# Reviewing a minibinder against the Serratia Rho-binding antiterminator

A tyrosine at the end of a helix is the landmark of this site on the Rho-binding antiterminator from Serratia. A leucine and an isoleucine lie beside it, and the surface turns acidic toward the helix's other end.

Target sequence: MNAYQPINCDLHDHLEIACLYSWVLKIELDDGKVITAKPITTLTQPGDGEFLILDDGGDRVSIRLDYIHAITHLDKNKLIHRIVFK

Starting binder, 92 residues: MSKLEILKEFLKRMKESSPRKKKELDEIEKNGEKLIKKSDKDFTFELVETQRNEFLMVRFKGEPVYVFVLRKKGEPQIFKFDPSEEFKKLIQ

The two are predicted to dock like this:
């Protein structure tokens, strides 16, 4: 696992907002995997990096922010907005 | 504090932090004043502080309208949401 590379501040703000609104997110990772889950919070772990903590049907999932390629928030069976991180 | 006072105070701090955004924030404040006066009870304001940011989250009848961001380090930011059908009726 490579050293954490901080993401753009605007993108971090968007993740915090999604957490505060409890929006279900479709998350596309750099390796092509896709996770659909409800974000809970961002978390800084000294020495390890920054993480997005999500609830996937009762299971906690942790994603390091620099592995995120794109996110899409979902609203009533409709994709509203897709944001590309990298 | 009233909803209008909360809005004016938060946006004042944003304008002080980024004079570049002053014109945009003045227009938002002017329109916001009119809308809050028309339908105050339907707006919900929530102030939230995180380690990195202060947020003013604005909803109309439960649907998001704006999020205003004051960063503890860096430029403030504005997130504007597509208006709900209820909000479209208000702004006509």
């Amino acid at each position: 696992m490579n050293a954490y590379q901080p993401i753009n501040c605007d993108l971090h703000d968007h993740l915090e907002i999604a957490c505060l609104y409890s929006w279900v997110l479709k998350i596309e990772l750099d390796d092509g995997k896709v996770i659909t889950a409800k974000p809970i919070t961002t978390l800084t772990q000294p020495g390890d990096g920054e993480f997005l903590i999500l609830d996937d049907g009762g299971d906690r999932v942790s994603i390091r922010l620099d592995y995120i390629h794109a996110i899409t928030h979902l609203d009533k069976n409709k994709l509203i907005h897709r944001i590309v991180f990298k | 504090m009233s909803k209008l006072e909360i809005l004016k105070e938060f946006l004042k701090r944003m304008k002080e932090s980024s004079p570049r955004k002053k014109k945009e924030l003045d227009e938002i404040e002017k329109n916001g004043e009119k809308l809050i006066k028309k339908s105050d009870k339907d707006f919900t304001f929530e102030l939230v502080e995180t380690q990195r940011n202060e947020f003013l989250m604005v909803r109309f009848k439960g649907e998001p309208v704006y999020v205003f961001v004051l960063r503890k380090k860096g430029e403030p930011q504005i997130f504007k949401f597509d208006p709900s059908e209820e909000f479209k009726k208000l702004i006509q």

All structures and outcomes here come from computation, not from experiment.

The binder lays four strands across the target helix. Each step is compared with the parent, the best design so far. Target residues are labelled as such, and all others belong to the binder.

## Step 1: V58T+R59N+P64V

Should the binder carry V58T+R59N+P64V, its predicted affinity will fall sharply. In the parent, R59 on strand 2 and P64 on strand 3 rest against target Y21, which V58 only grazes. The variant cannot be placed reliably, and no single substitution can be blamed.

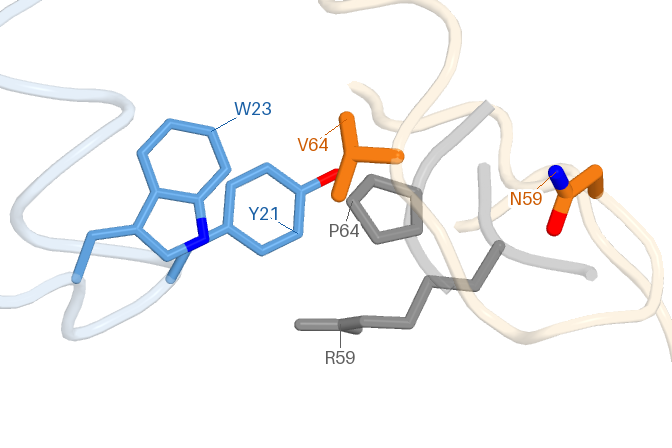
P64V and R59N overlaid on the parent's pose near target Y21 and W23, with old side chains gray, new ones orange and target residues blue. Throughout, dashed lines are the polar contacts of just the one model drawn; the description keeps to bonds found in a majority of the models.

## Step 2: V69Y+R71H+Q77R

Consider V69Y+R71H+Q77R, which is predicted to worsen binding greatly. R71 on strand 3 touches target C9 and forms salt bridges with target D10 and D13, while V69 and Q77 only skim this acidic patch. No dependable binding mode emerges, perhaps because the shorter, mostly neutral histidine cannot replace those bridges.

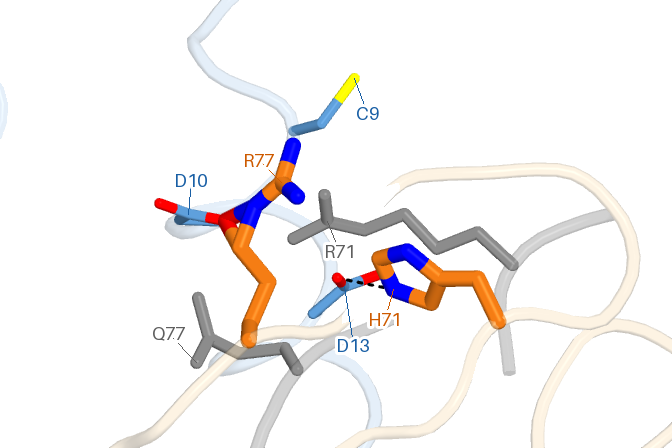
R71H and Q77R with target C9, D10 and D13.

## Step 3: V48F+F79T+F81V

For V48F+F79T+F81V, the computed verdict is a large loss. V48 on strand 1 meets target L20. On strand 4, F79 covers target D13 and I17, and F81 meets target W23. Shrinking both rings while enlarging the valine plausibly spoils the fit, though the variant's placement is too uncertain to show how.

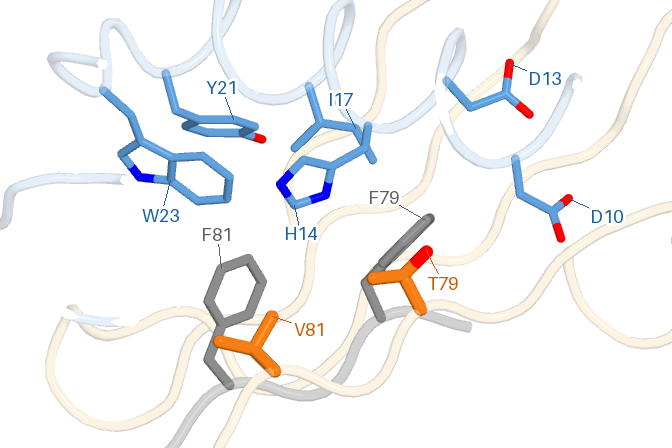
F79T and F81V with target D13, H14, I17, Y21 and W23.

## Step 4: V48S+R59E+V67L

In this binder, V48S+R59E+V67L severely reduces predicted binding. All three original residues touch the hydrophobic patch: V48 at target L20, R59 at target Y21, and V67, on strand 3, at target I17 and Y21. Polarity, charge and shape change together, and no trustworthy complex remains to separate their effects.

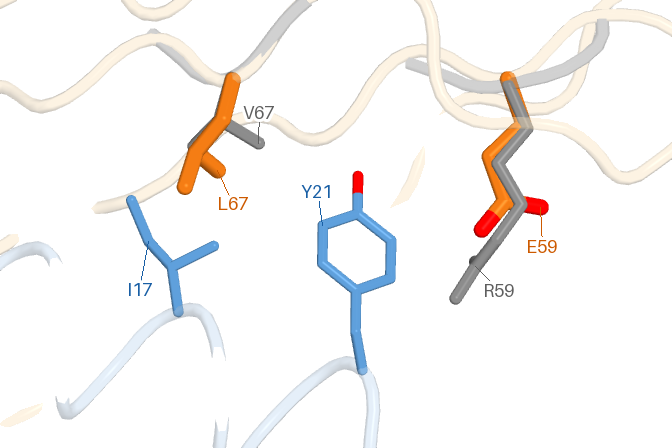
V67L and R59E overlaid on the parent's pose beside target I17 and Y21.

## Step 5: V48D

Should the binder carry V48D alone, its affinity is expected to drop steeply. The valine lies against target L20, whereas the aspartate variant finds no convincing position. The likely cost is stripping water from a carboxylate beside a leucine that offers no polar partner.

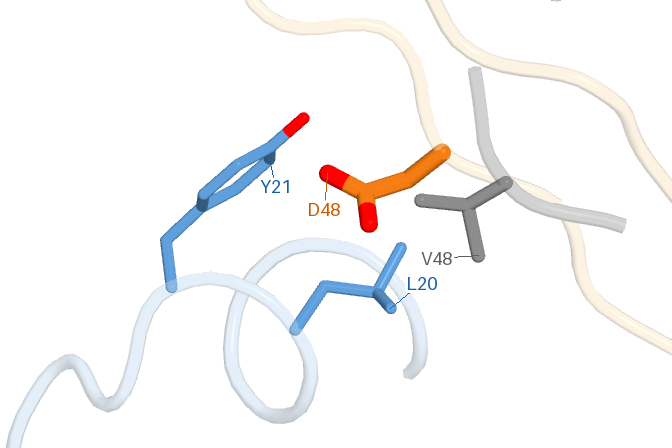
V48D with target L20 and Y21.

## Step 6: M57R

Consider M57R, which makes modelled binding far worse. From strand 2, methionine fits against target L20 and Y21, and with arginine the binder no longer docks reliably. As with V48D, a charge seems poorly tolerated next to target L20.

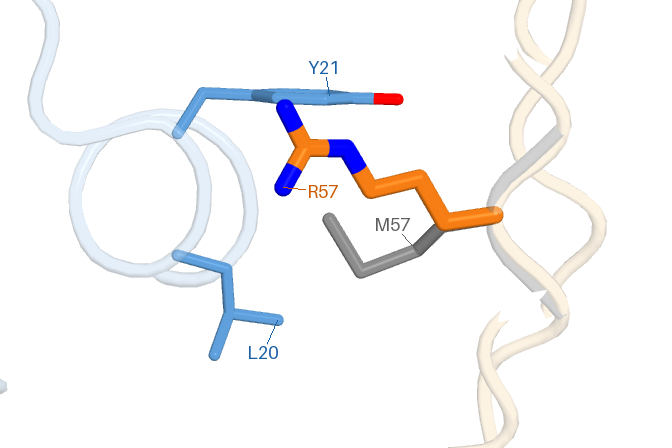
M57R overlaid on the parent's pose beside target L20 and Y21.

## Step 7: L4I+E63K+F79Y

For L4I+E63K+F79Y, the predicted verdict is a gain. Y79 keeps the ring's contacts with target D13 and I17, adds packing against target H14, and hydrogen bonds to target D13. Position 4, in helix 1, has no steady target contact either way, and K63 gives up a glancing contact with target K76.

The new hydroxyl is the likeliest cause, since it supplies a donor beside an acid without sacrificing the ring, but this step does not isolate it. All three substitutions pass into the new parent.

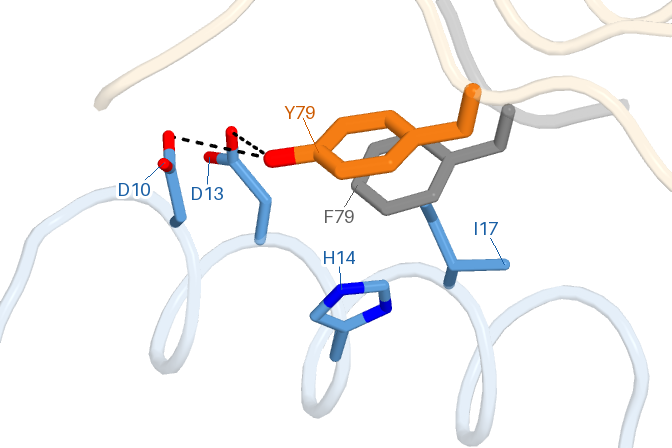
F79Y with target D10, D13, H14 and I17.

## Step 8: Y79I

In this binder, Y79I strongly reduces computed binding. Isoleucine still touches target H14 but loses target D13 and I17, and Q77 switches its hydrogen bond from target D10 to target D13. A short, branched hydrocarbon apparently cannot span the surface that tyrosine covers.

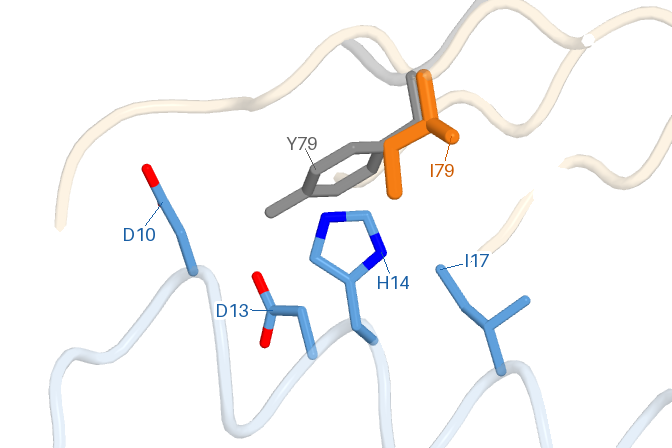
Y79I with target D10, D13, H14 and I17.

## Step 9: R71Y

Should the binder carry R71Y, its modelled affinity will fall a long way. Tyrosine contacts target D13 and hydrogen bonds to it, but the salt bridges and the contact with target C9 vanish, as does Q77's bond to target D10. A neutral donor seems a poor replacement for a positive charge between these aspartates.

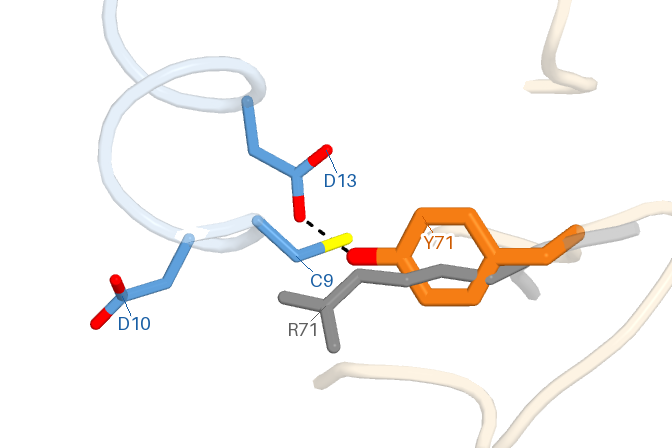
R71Y with target C9, D10 and D13.

## Step 10: N53Q+M57F+Y79N

Consider N53Q+M57F+Y79N, which is expected to weaken binding badly. The parent's N53, on strand 2, hydrogen bonds to target D13 and E16. The variant lengthens that amide, puts a rigid ring where methionine meets target L20 and Y21, and removes the ring at 79. Any of these could matter, and no reliable structure tells them apart.

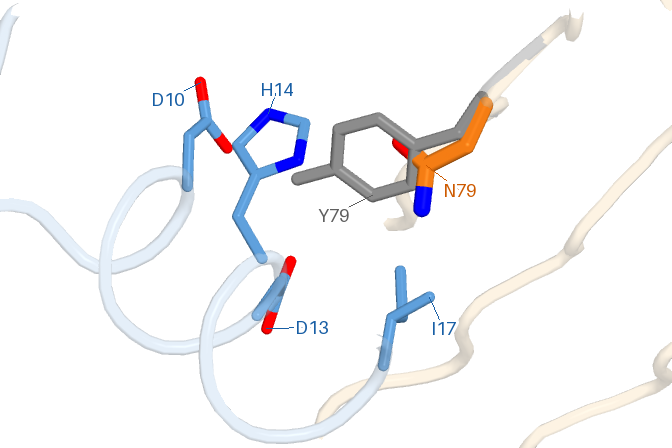
Y79N overlaid on the parent's pose near target D10, D13, H14 and I17.

## Step 11: V58F+R59K+V69L

For V58F+R59K+V69L, the modelled verdict is a heavy loss. Neither F58 nor K59 keeps steady contact with target Y21, and L69, like the valine, only brushes target D13. The binder shifts, costing R52 its hydrogen bond to target H12 and R71 its hold on target C9 and D10. The damage thus appears to spread beyond the substituted positions.

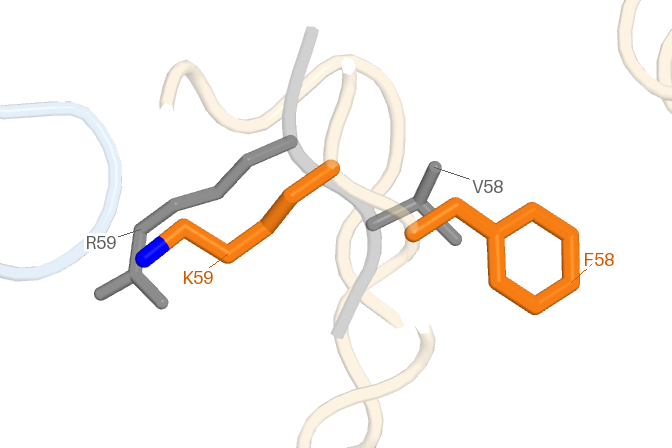
R59K and V58F, with the parent overlaid on the new pose and no target residue close enough to draw.

## Step 12: R59N

In this binder, R59N boosts predicted binding. Asparagine stays against target Y21, as arginine does, and adds a hydrogen bond to it. A compact amide probably suits this tyrosine better than a long, flexible cation. The loss in step 1 may therefore stem from V58T or P64V, although the parent differs. R59N is carried forward.

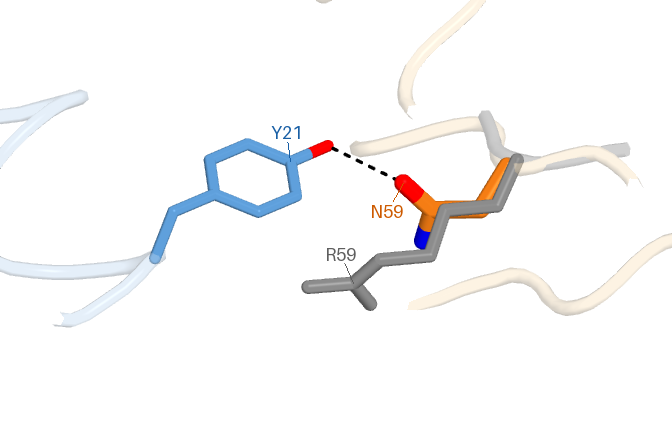
R59N with target Y21.

## Step 13: M57V+R71K+Q77R

Should the binder carry M57V+R71K+Q77R, its computed affinity will fall. V57 keeps target Y21 but loses target L20, and F55 loses target I17. K71 retains only the salt bridge to target D13, while R77 replaces glutamine's hydrogen bond to target D10 with a salt bridge. Both aspartates still have charged partners, which may soften the loss without making up for the thinner packing.

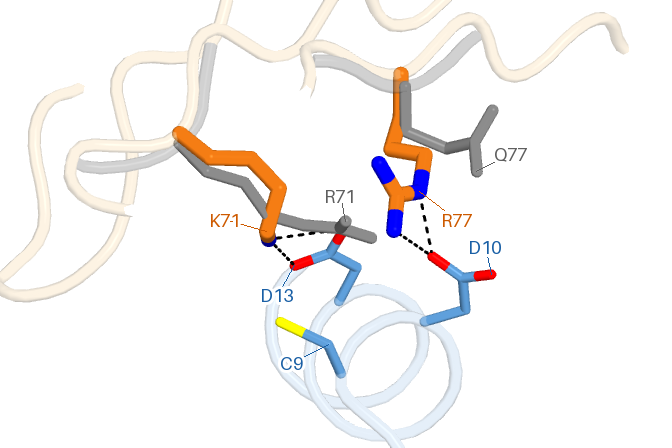
R71K and Q77R with target C9, D10 and D13.

## Step 14: R52I+K63N+Y79K

Consider R52I+K63N+Y79K, which worsens predicted binding. In the loop, I52 still touches target H12 but lacks arginine's hydrogen bond to it and its salt bridge with target E50. Position 63 remains out of contact.

In this parent, Y79 hydrogen bonds to both target D10 and D13. K79 forms salt bridges with them and bonds to the backbone of target D10, but it loses target H14, and Q77's hydrogen bond also goes. Lysine looks like a partial stand-in for tyrosine, though its effect cannot be separated from that of R52I.

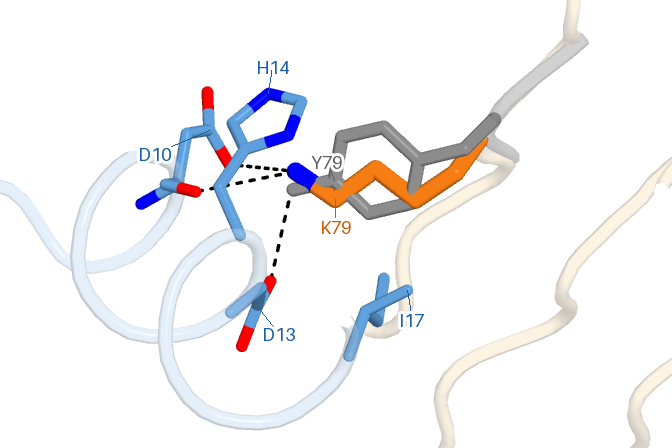
Y79K with target D10, D13, H14 and I17.

## Step 15: N59K+Q77R+Y79F

For N59K+Q77R+Y79F, the computed verdict is a large loss. K59 and F79 preserve the packing but drop the hydrogen bonds to target Y21, D10 and D13. R77's new salt bridge with target D10 does not rescue the variant, which suggests that well-placed hydrogen bonds matter more here than added positive charge.

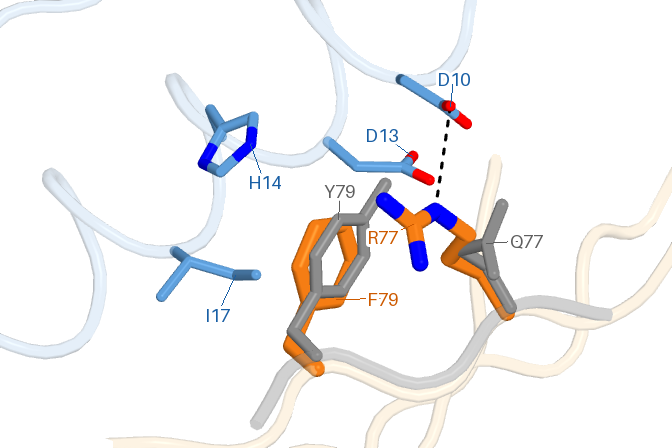
Y79F and Q77R with target D10, D13, H14 and I17.

## Step 16: V48T

In this binder, V48T leaves predicted binding about the same. Threonine sits against target L20 as valine does, probably because it keeps the branched shape and, unlike aspartate, carries no charge. The parent retains V48.

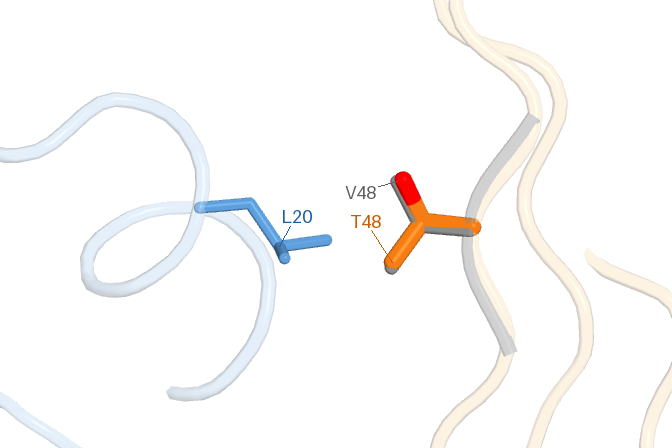
V48T with target L20.

## Step 17: Q77Y

Should the binder carry Q77Y, its expected affinity will drop sharply. On strand 4, glutamine's hydrogen bond to target D10 gives way to a faint contact. Nearby Y79 also loses its bonds to target D10 and D13 and its packing against the latter, so the added ring may be crowding its neighbour.

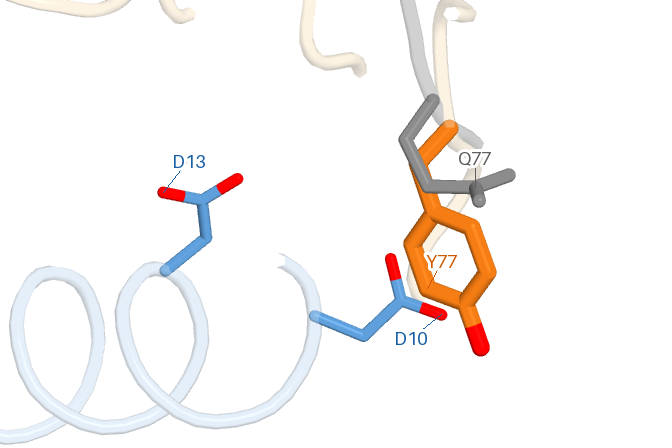
Q77Y with target D10 and D13.

## Step 18: F55K+K63M+D82W

Consider F55K+K63M+D82W, which greatly worsens modelled binding. F55 on strand 2 spreads across target E16, I17 and L20. Lysine keeps target I17 and forms salt bridges with target D13 and E16, but leaves target L20. V67 loses target Y21, while V69 and F81 gain contacts with target D13 and I17, respectively. Neither M63 nor W82 steadily touches the target, making the missing ring the most plausible cause.

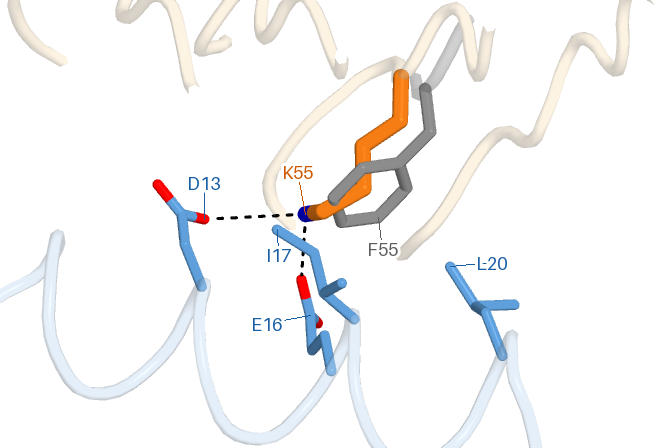
F55K with target D13, E16, I17 and L20.

## The resulting design: L4I+R59N+E63K+F79Y

The best design is the one from step 12, which is predicted to bind far better than the starting binder.

Final sequence: MSKIEILKEFLKRMKESSPRKKKELDEIEKNGEKLIKKSDKDFTFELVETQRNEFLMVNFKGKPVYVFVLRKKGEPQIYKFDPSEEFKKLIQ

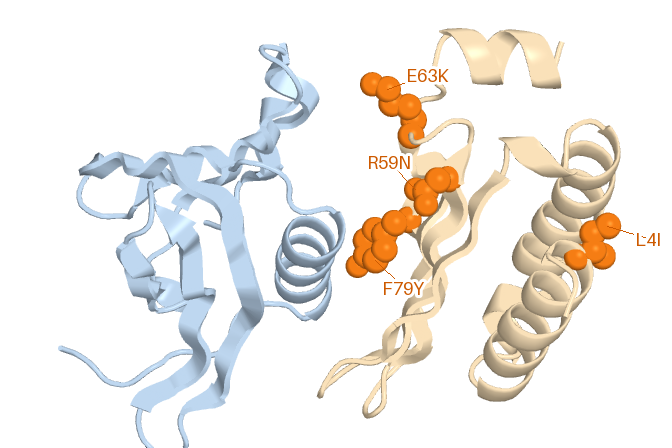
The whole final complex, with the target pale blue, the binder pale orange and the side chains that differ from the start as orange spheres.

## What this target wants from a binder

Over target I17, L20, Y21 and W23, the predictions favor a close-fitting, uncharged surface. That means a small branched residue at 48 (valine or threonine), a ring at 55, methionine at 57, and asparagine at 59 to hydrogen bond with target Y21. P64, V67 and F81 complete the surface, although they, like F55, are changed only in combinations.

Around target D10, D13 and E16, the predictions favor precisely placed polar groups: arginine at 71 for salt bridges, glutamine at 77 as a slim donor, and tyrosine at 79 to pack and hydrogen bond at once. T50 and N53 add hydrogen bonds, and R52 reaches target H12 and E50.

The predictions argue against charge beside target L20, a ring at 71 or 77, and loss of the ring at 79. Every variant that gains a salt bridge while giving up existing packing or hydrogen bonds fares worse, so the favored change keeps a residue's packing and adds a hydrogen bond to it.